# Designing a minibinder against a DUF4286 family protein

How does a binder cover a patch of greasy side chains when charges crowd its edges? That is the problem posed by this largely helical site on a DUF4286 family protein from Lacihabitans. Nonpolar groups gain from leaving water, while charged groups need either water or a partner. The binder is a 93-residue minibinder that faces the site mainly with its strands.

Target sequence: MLLENITFSVSKSNSAAFEAWIKGEIEDIRIWVEDIHSYKLLTEIDPESSNYSIQFTFSTKEQFDVFKQLHFDVLLSKAQNKFLGEILHFNTLLQKF

Starting binder: DFLLLSDDGDRLVFLAKRDPRDGNIYIQVLIRFDDGENVAFMLRIDEDDNLHLLRVTNDDLVVDVEIDDDGYIFYVRLDANQYRFRVRPADIQ

Here is the predicted structure of the unmutated complex.
């Protein structure tokens, strides 16, 4: 099983807008992935930002490859456009051992 | 839950699902051509068999779909590259 984690960092002033936005985006994606989990980080990395972990799971590398091209890159592009550079992200592909 | 149609997994990958929320069929496709070029697309098929191309990774892609008793036949063309495959009712999850 594979997991793609995206950590989003947004300014605290954008937290409510981000939460509402990502909930809608997740619902459009849900049928294409095995599961989705979303979390707000309680550990404060920066007092000026809120951090979120959005996790997508996949059965195979091929399923992830399709997701990356049709959904993941589009989601990131939408985030940059909606928040105009007030959002950073970091993504990590993980394998369950 | 994921269908791979080539022996090496690098040529054609698709996933077809019926969304219980709206009854539509959604199909995602990734094709890797012999020249190293790839294309991905997603379409929706509604209950009246109307086709809606929702997303493509290359705007030059041409997708035609024929429907028969054995499912949906896709004819895909990108420049000189061509590919034909079938999505059968049993492939829809």
């Amino acid at each position: 099983m594979l997991l793609e984690n995206i950590t989003f960092s947004v300014s605290k002033s954008n937290s409510a807008a981000f939460e509402a936005w990502i909930k809608g985006e997740i619902e459009d994606i849900r049928i294409w992935v095995e599961d989705i989990h979303s979390y707000k980080l309680l550990t404060e990395i920066d007092p000026e930002s809120s951090n979120y972990s959005i996790q997508f799971t996949f059965s195979t590398k091929e399923q992830f490859d399709v997701f990356k091209q049709l959904h993941f890159d589009v989601l990131l592009s939408k985030a940059q456009n909606k928040f105009l550079g007030e959002i950073l992200h970091f993504n990590t592909l993980l394998q369950k051992f | 839950d994921f269908l791979l149609l080539s022996d090496d997994g690098d040529r054609l990958v698709f996933l077809a699902k019926r969304d219980p929320r709206d009854g539509n069929i959604y199909i995602q496709v990734l094709i890797r051509f012999d020249d190293g070029e790839n294309v991905a697309f997603m379409l929706r098929i509604d209950e009246d068999d109307n086709l809606h191309l929702l997303r493509v990774t290359n705007d030059d892609l041409v997708v035609d779909v024929e429907i028969d008793d054995d499912g949906y036949i896709f004819y895909v063309r990108l420049d000189a590259n061509q590919y034909r495959f079938r999505v059968r009712p049993a492939d829809i999850q």

The structures and every effect on binding described here come from computation, with no experiment behind them. Each round changes the running best, initially the starting binder, and is compared with it.

## Round 1: F to A at position 2

What happens when the first strand gives up a phenyl ring? The change is predicted to be neutral. Binder F2 lies against target Q63 and V66, while alanine makes no lasting contact, so this packing appears dispensable. The starting binder stays.

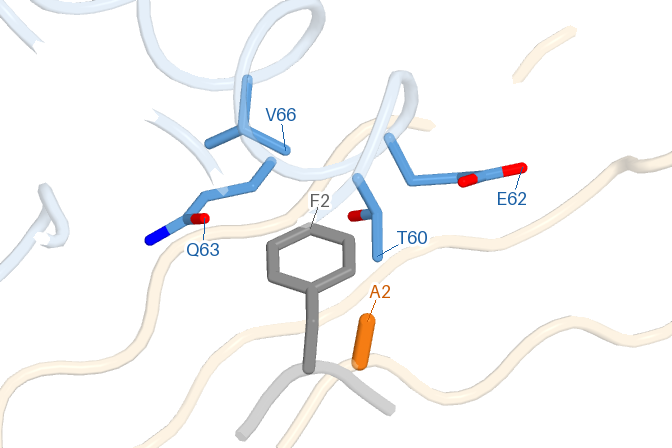
F to A at position 2 near target T60, E62, Q63 and V66, with the old side chain gray, the new one orange and target residues blue. Here and below, any dashes link polar atoms that lie close in one sampled model; the text goes by what most predictions agree on, which may be fewer bonds.

## Round 2: F to L at position 2, L to I at position 15

How do two nonpolar swaps fare together? Predicted binding is about the same. Binder L2 loses the ring's contacts, while I15, on the second strand, keeps leucine's contact with target W32 and adds Q63 and V66. Gain and loss may cancel, or both may matter little. Neither change is kept.

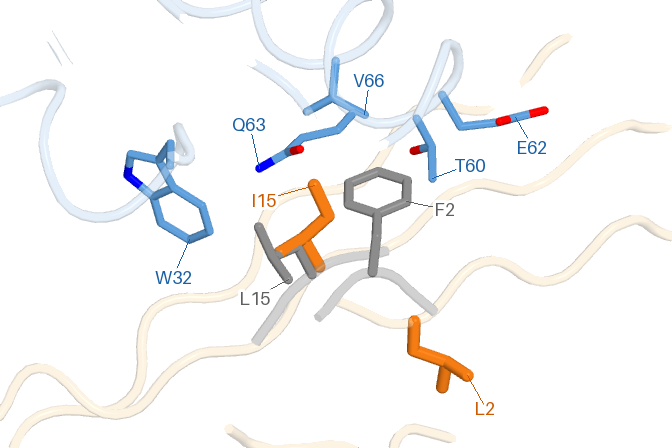
L to I at position 15 and F to L at position 2, with target W32, E62, Q63 and V66.

## Round 3: Q to Y at position 28, R to Q at position 55

What follows from changing polar residues on the third and fifth strands? The modelled interface deteriorates sharply. Binder Q28 originally nestles among target W32, V66 and L70, and R55 lies along L70 and V74, hydrogen bonding to the L70 backbone. Both also hydrogen bond to target H71. The variant has no reliable pose, so crowding by tyrosine and glutamine's shorter reach are only possible causes. The pair is discarded.

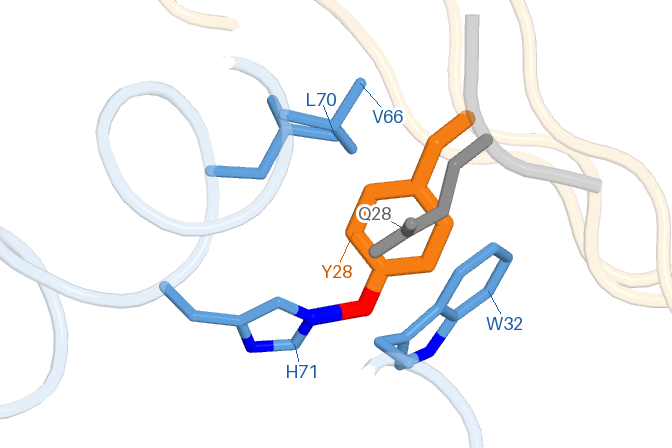
Q to Y at position 28, with target W32, V66, L70 and H71.

## Round 4: V to M at position 13, N to Y at position 38

What do larger side chains do on the second and fourth strands? They are predicted to be deleterious. Beforehand, binder V13 rests on target E62 and V66, and N38 only grazes Q69. The added bulk may fit poorly, but the new complex is too uncertain to show where. The starting binder remains the running best.

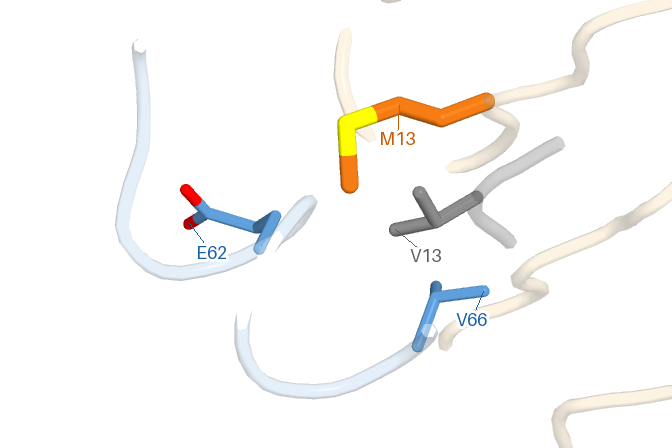
V to M at position 13, with target E62 and V66.

## Round 5: Y to R at position 26

What comes of trading an aromatic ring for a cation on the third strand? Predicted binding is stronger. Binder R26 packs against target I31 and W32, just as tyrosine does, while binder M42 loses touch with W32. These contacts do not explain the gain, although arginine can pair favorably with a tryptophan ring and the nearby target surface is acidic. R26 joins the running best.

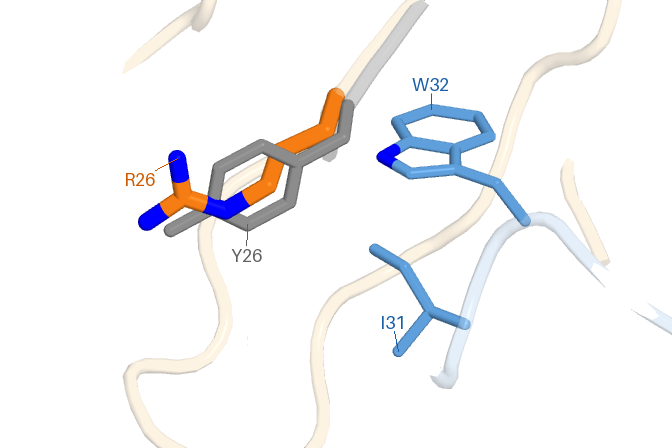
Y to R at position 26, with target I31 and W32.

## Round 6: F to A at position 2, I to V at position 27

Does trimming the first and third strands matter? The modelled interface is essentially unchanged. Binder F2, now lying on target T60, E62 and Q63, again gives up its contacts at no evident cost. At binder position 27, isoleucine and valine alike only brush target W32. Neither change carries forward.

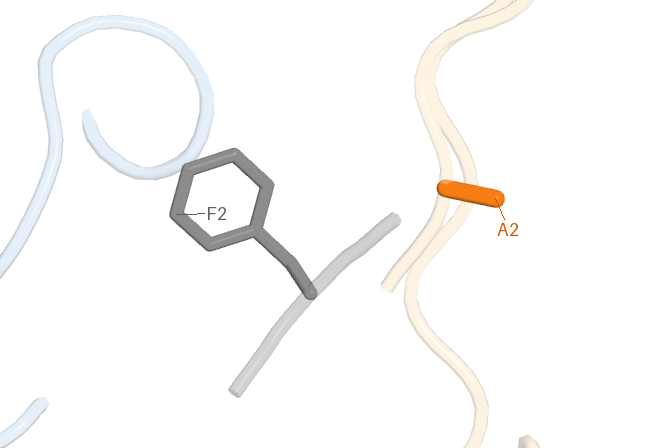
F to A at position 2, with the old binder laid onto the new pose and no target residue close enough to draw.

## Round 7: L to M at position 15, Q to F at position 28

How does the site respond to methionine and phenylalanine on neighboring strands? Predicted binding is much weaker. Binder L15 and Q28 both contact target W32 beforehand, and no trustworthy pose emerges afterward. As in round 3, a ring at position 28 is suspect, though methionine cannot be cleared on this evidence. Both are dropped.

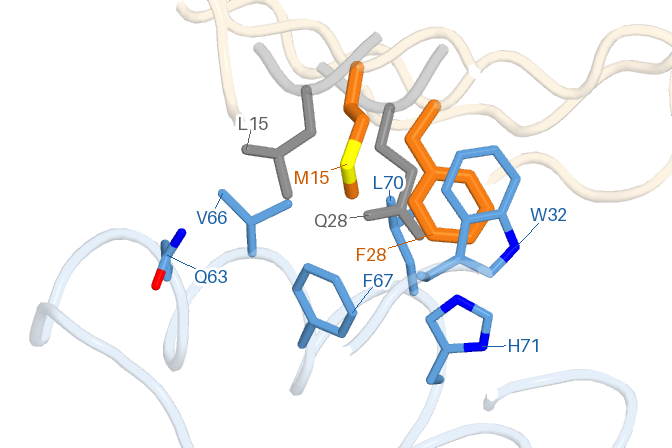
Q to F at position 28 and L to M at position 15, with target W32, Q63, V66, F67, L70 and H71.

## Round 8: Q to W at position 28, V to Y at position 29

What about adjacent aromatics on the third strand? They are predicted to be strongly deleterious. Binder Q28 is closely surrounded by the target, whereas V29 scarcely reaches target L70. The variant cannot be placed with confidence. Each aromatic tried at position 28 accompanies a large setback, suggesting limited room, although each comes with a second change. The running best stands.

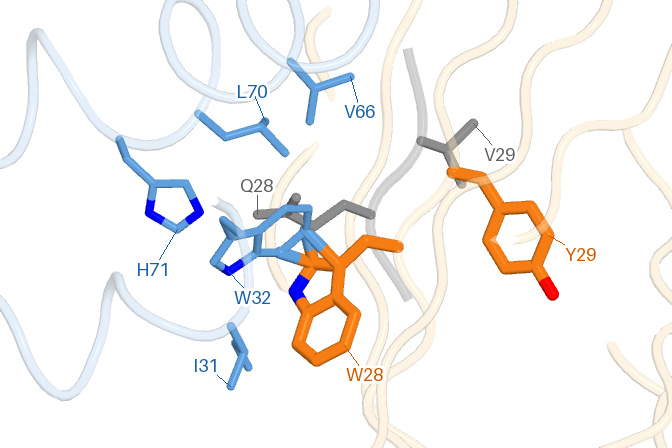
Q to W at position 28 and V to Y at position 29, with target I31, W32, V66, L70 and H71.

## Round 9: V to I at position 13, R to K at position 32

Can two conservative changes make a difference? The modelled interface improves. Binder I13 keeps valine's contact with target E62 but not V66. Binder K32, on the third strand, preserves the salt bridge to target D65, despite nearing the like-charged K61. Elsewhere, binder K17 gains target W32, and Q69 trades binder A40 and T57 for L30. A subtle resettling may be responsible, and neither change can take sole credit. Both enter the running best.

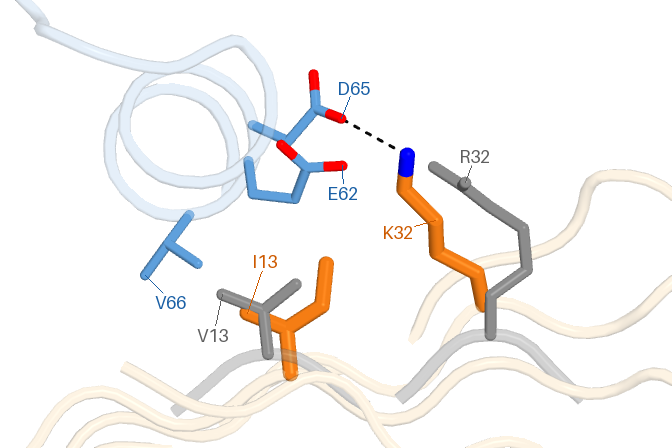
V to I at position 13 and R to K at position 32, with target E62, D65 and V66.

## Round 10: R to D at position 21

What does reversing a loop charge do? Predicted binding is weaker. In the running best, binder R21 forms a salt bridge with target D28. Aspartate finds no steady partner, and binder K17 slips off target W32. The lost bridge is the likely cause, perhaps compounded by repulsion from this acidic stretch. Arginine stays.

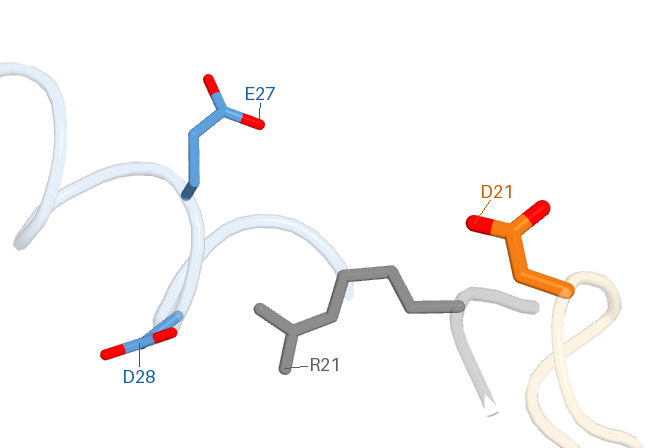
R to D at position 21, with target E27 and D28.

## Round 11: Q to A at position 28, V to A at position 65

What is the effect of alanines on the third and sixth strands? The pair is predicted to be neutral. Binder A28 retains only target W32, giving up V66, L70 and the hydrogen bond to H71. Binder L15 gains target Q63 and M42 regains W32, which may compensate. Binder position 65 makes no steady contact either way. The running best is unchanged.

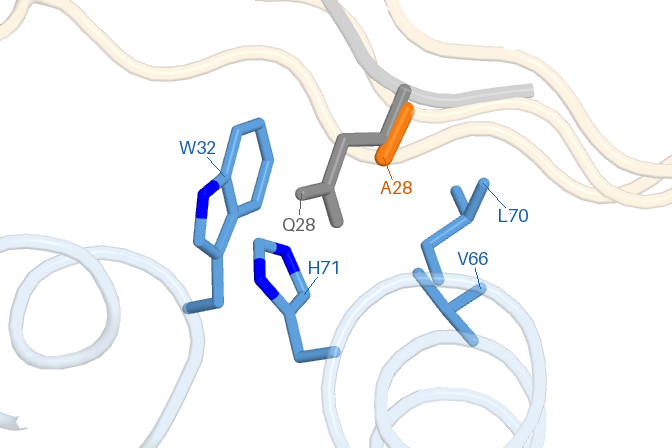
Q to A at position 28, with target W32, V66, L70 and H71.

## Round 12: I to M at position 13, K to R at position 32

How does methionine fare alongside the original arginine? The modelled interface deteriorates badly. Binder M13 still touches target E62, and R32 still pairs with D65, but the surrounding packing loosens: binder L15 loses target V66, K17 loses W32 and L30 loses Q69. Methionine at position 13 also features in the setback of round 4, so a branched side chain may seat better there, though this is never tested alone. I13 and K32 remain.

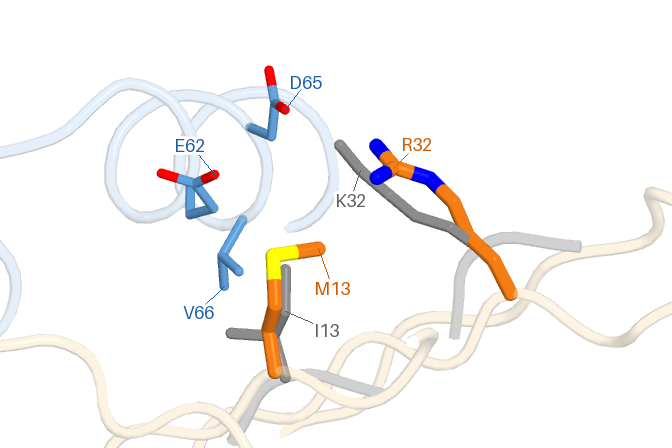
K to R at position 32 and I to M at position 13, with target E62, D65 and V66.

## Round 13: L to M at position 15, Q to A at position 28

What happens when changes from rounds 7 and 11 meet? The combination is predicted to be beneficial. Binder M15 adds target Q63 to leucine's contacts with W32 and V66. Binder A28 again keeps only W32, which M42 also reaches. Since A28 belongs to a neutral pair in round 11, flexible methionine plausibly contributes, perhaps by using room that glutamine vacates. The result also points to phenylalanine as the trouble in round 7. Both changes join the running best.

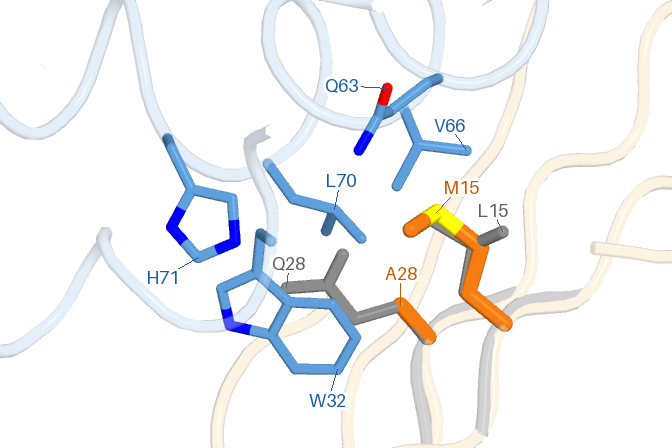
Q to A at position 28 and L to M at position 15, with target W32, Q63, V66, L70 and H71.

## Round 14: R to M at position 55

Can an uncharged chain stand in for arginine on the fifth strand? Predicted binding weakens. Binder M55 preserves the packing on target L70 and V74 and removes a like charge near K78, but cannot make arginine's hydrogen bond to the L70 backbone. Binder R11 also loses its salt bridge to target E62, and M42 leaves L70. The hydrogen bond appears to outweigh the repulsion, and R55 is retained.

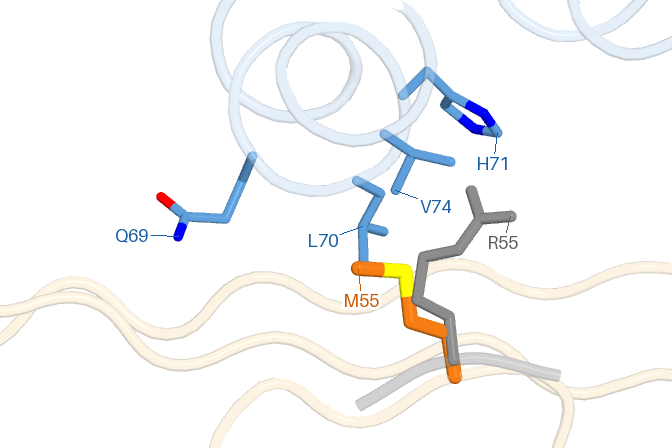
R to M at position 55, with target Q69, L70, H71 and V74.

## Round 15: D to R at position 1

Does the charge of the first residue matter? Predicted binding hardly shifts. Binder D1 only skims target T60 and Q63, and arginine settles on nothing. This end of the chain is probably too loosely engaged for its charge to count. The change is not kept.

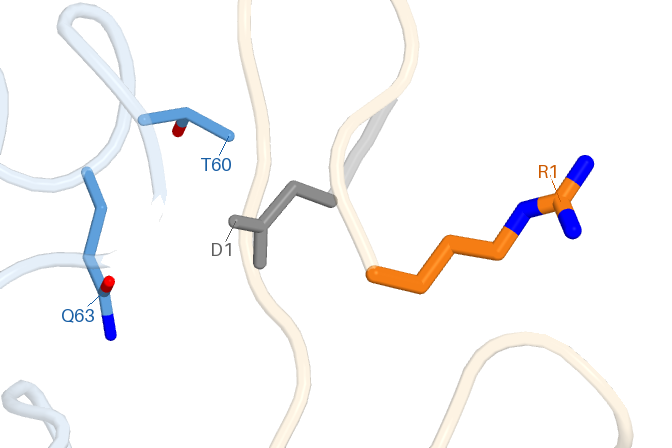
D to R at position 1, with target T60 and Q63.

## Round 16: K to A at position 17

What if a lysine on the second strand is cut back? The change is predicted to be highly deleterious. Binder K17 lies across target I31 and W32, whereas alanine barely reaches I31. Lysine's long hydrocarbon stem probably covers this nonpolar patch while its charged tip stays in water. K17 stays.

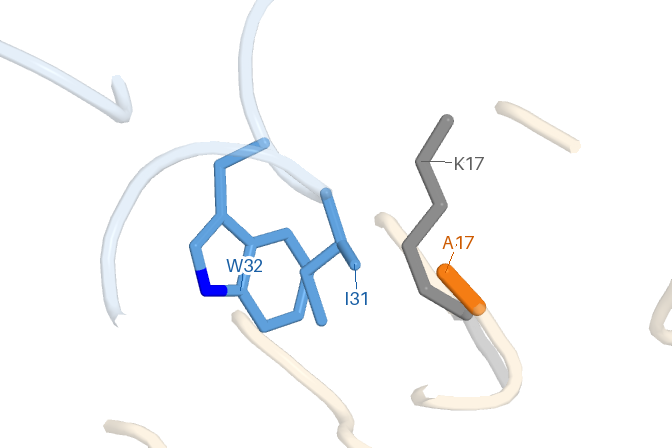
K to A at position 17, with target I31 and W32.

## Round 17: D to R at position 1, K to A at position 17

How do the previous two changes behave together? The modelled interface deteriorates, though less than with the alanine alone. Binder A17 packs on target I31 but still misses W32, and I13 gains V66. Binder R1 now drifts past target R30, I31, V33 and E34, too lightly to explain the softer loss convincingly. The pair is set aside.

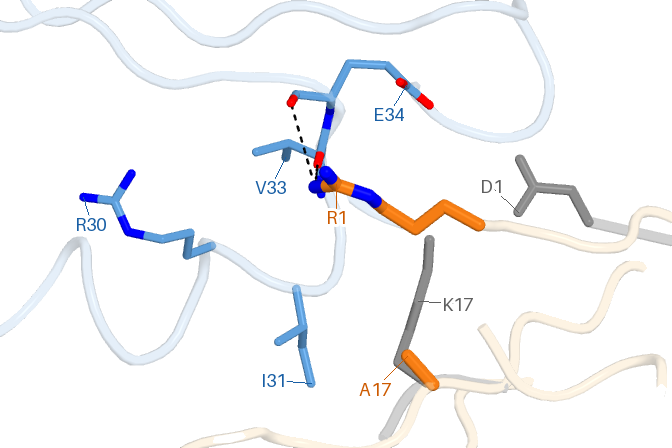
D to R at position 1 and K to A at position 17, with the old binder laid onto the new pose, near target R30, I31, V33 and E34.

## Round 18: M to V at position 15, F to I at position 41

What do branched side chains bring to the second and fourth strands? Predicted binding is far weaker. Binder V15 holds target W32 but falls short of Q63 and V66, and R55 stops packing on L70. Binder position 41 only grazes target L70 in either form. Valine's short reach is a plausible cause, but losing F41 could also disturb the binder's fold. Neither change is adopted.

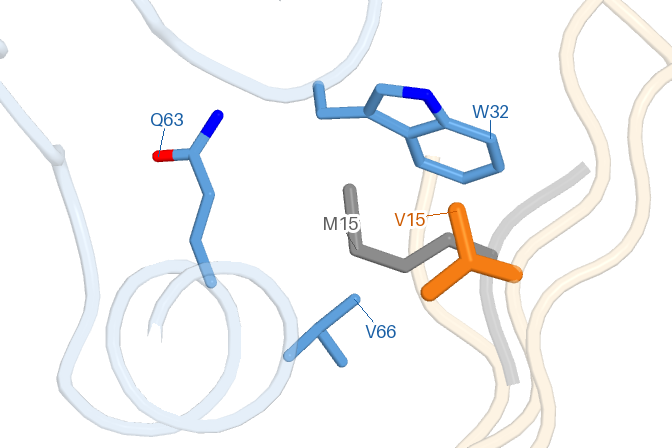
M to V at position 15, with target W32, Q63 and V66.

## Round 19: R to L at position 26, L to D at position 30

What results from moving the charge along the third strand and reversing its sign? The modelled interface deteriorates steeply. Binder L26 keeps target W32 but loses I31. Binder D30 gives up leucine's packing on target D65, V66 and Q69 and sets a negative charge beside D65. Binder K32 loses its bridge to that aspartate, which R11 picks up. Repulsion probably contributes, though the two changes cannot be separated. Both are discarded.

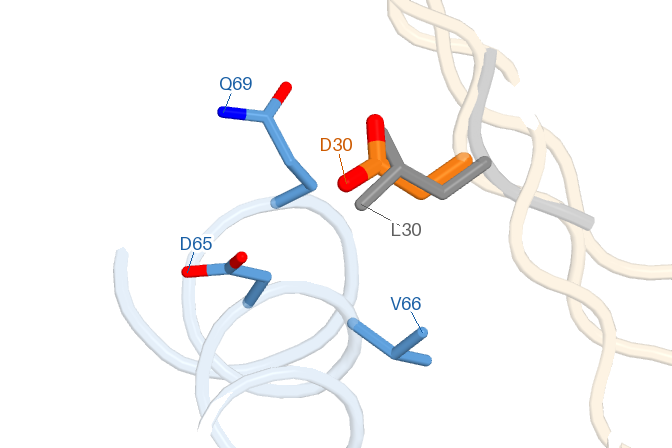
L to D at position 30, with target D65, V66 and Q69.

## What does this target want from a binder?

The best design overall comes from round 13. It carries V to I at position 13, L to M at position 15, Y to R at position 26, Q to A at position 28 and R to K at position 32. Its modelled interface is confident, and its predicted binding is far stronger than the starting binder's.

Final binder: DFLLLSDDGDRLIFMAKRDPRDGNIRIAVLIKFDDGENVAFMLRIDEDDNLHLLRVTNDDLVVDVEIDDDGYIFYVRLDANQYRFRVRPADIQ

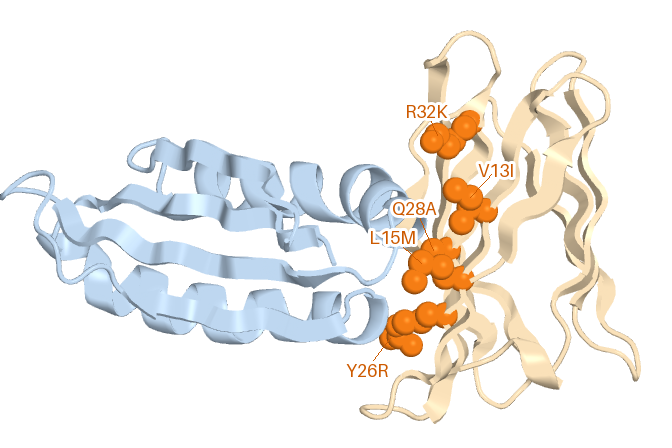
The whole final complex, with the target pale blue, the binder pale orange and side chains that differ from the start as orange spheres.

The predictions favor close coverage of target I31 and W32 by long cationic side chains, binder K17 and R26. Beside them, they favor a far-reaching methionine at binder position 15 paired with a small alanine at 28, while binder L30 and M42 supply nonpolar packing on target V66 and L70 respectively.

At the rim, the models favor binder R21 against target D28 and R55 hydrogen bonding to the backbone of target L70. Binder I13 and K32 are favored as a pair, facing target E62 and D65. Binder positions 1 and 2 appear to matter little.

The predictions argue against shortening binder K17, placing an acid at 21 or replacing R55 with methionine. On the less certain evidence of paired changes, they also disfavor aromatics at binder position 28, methionine at 13, valine at 15 and aspartate at 30.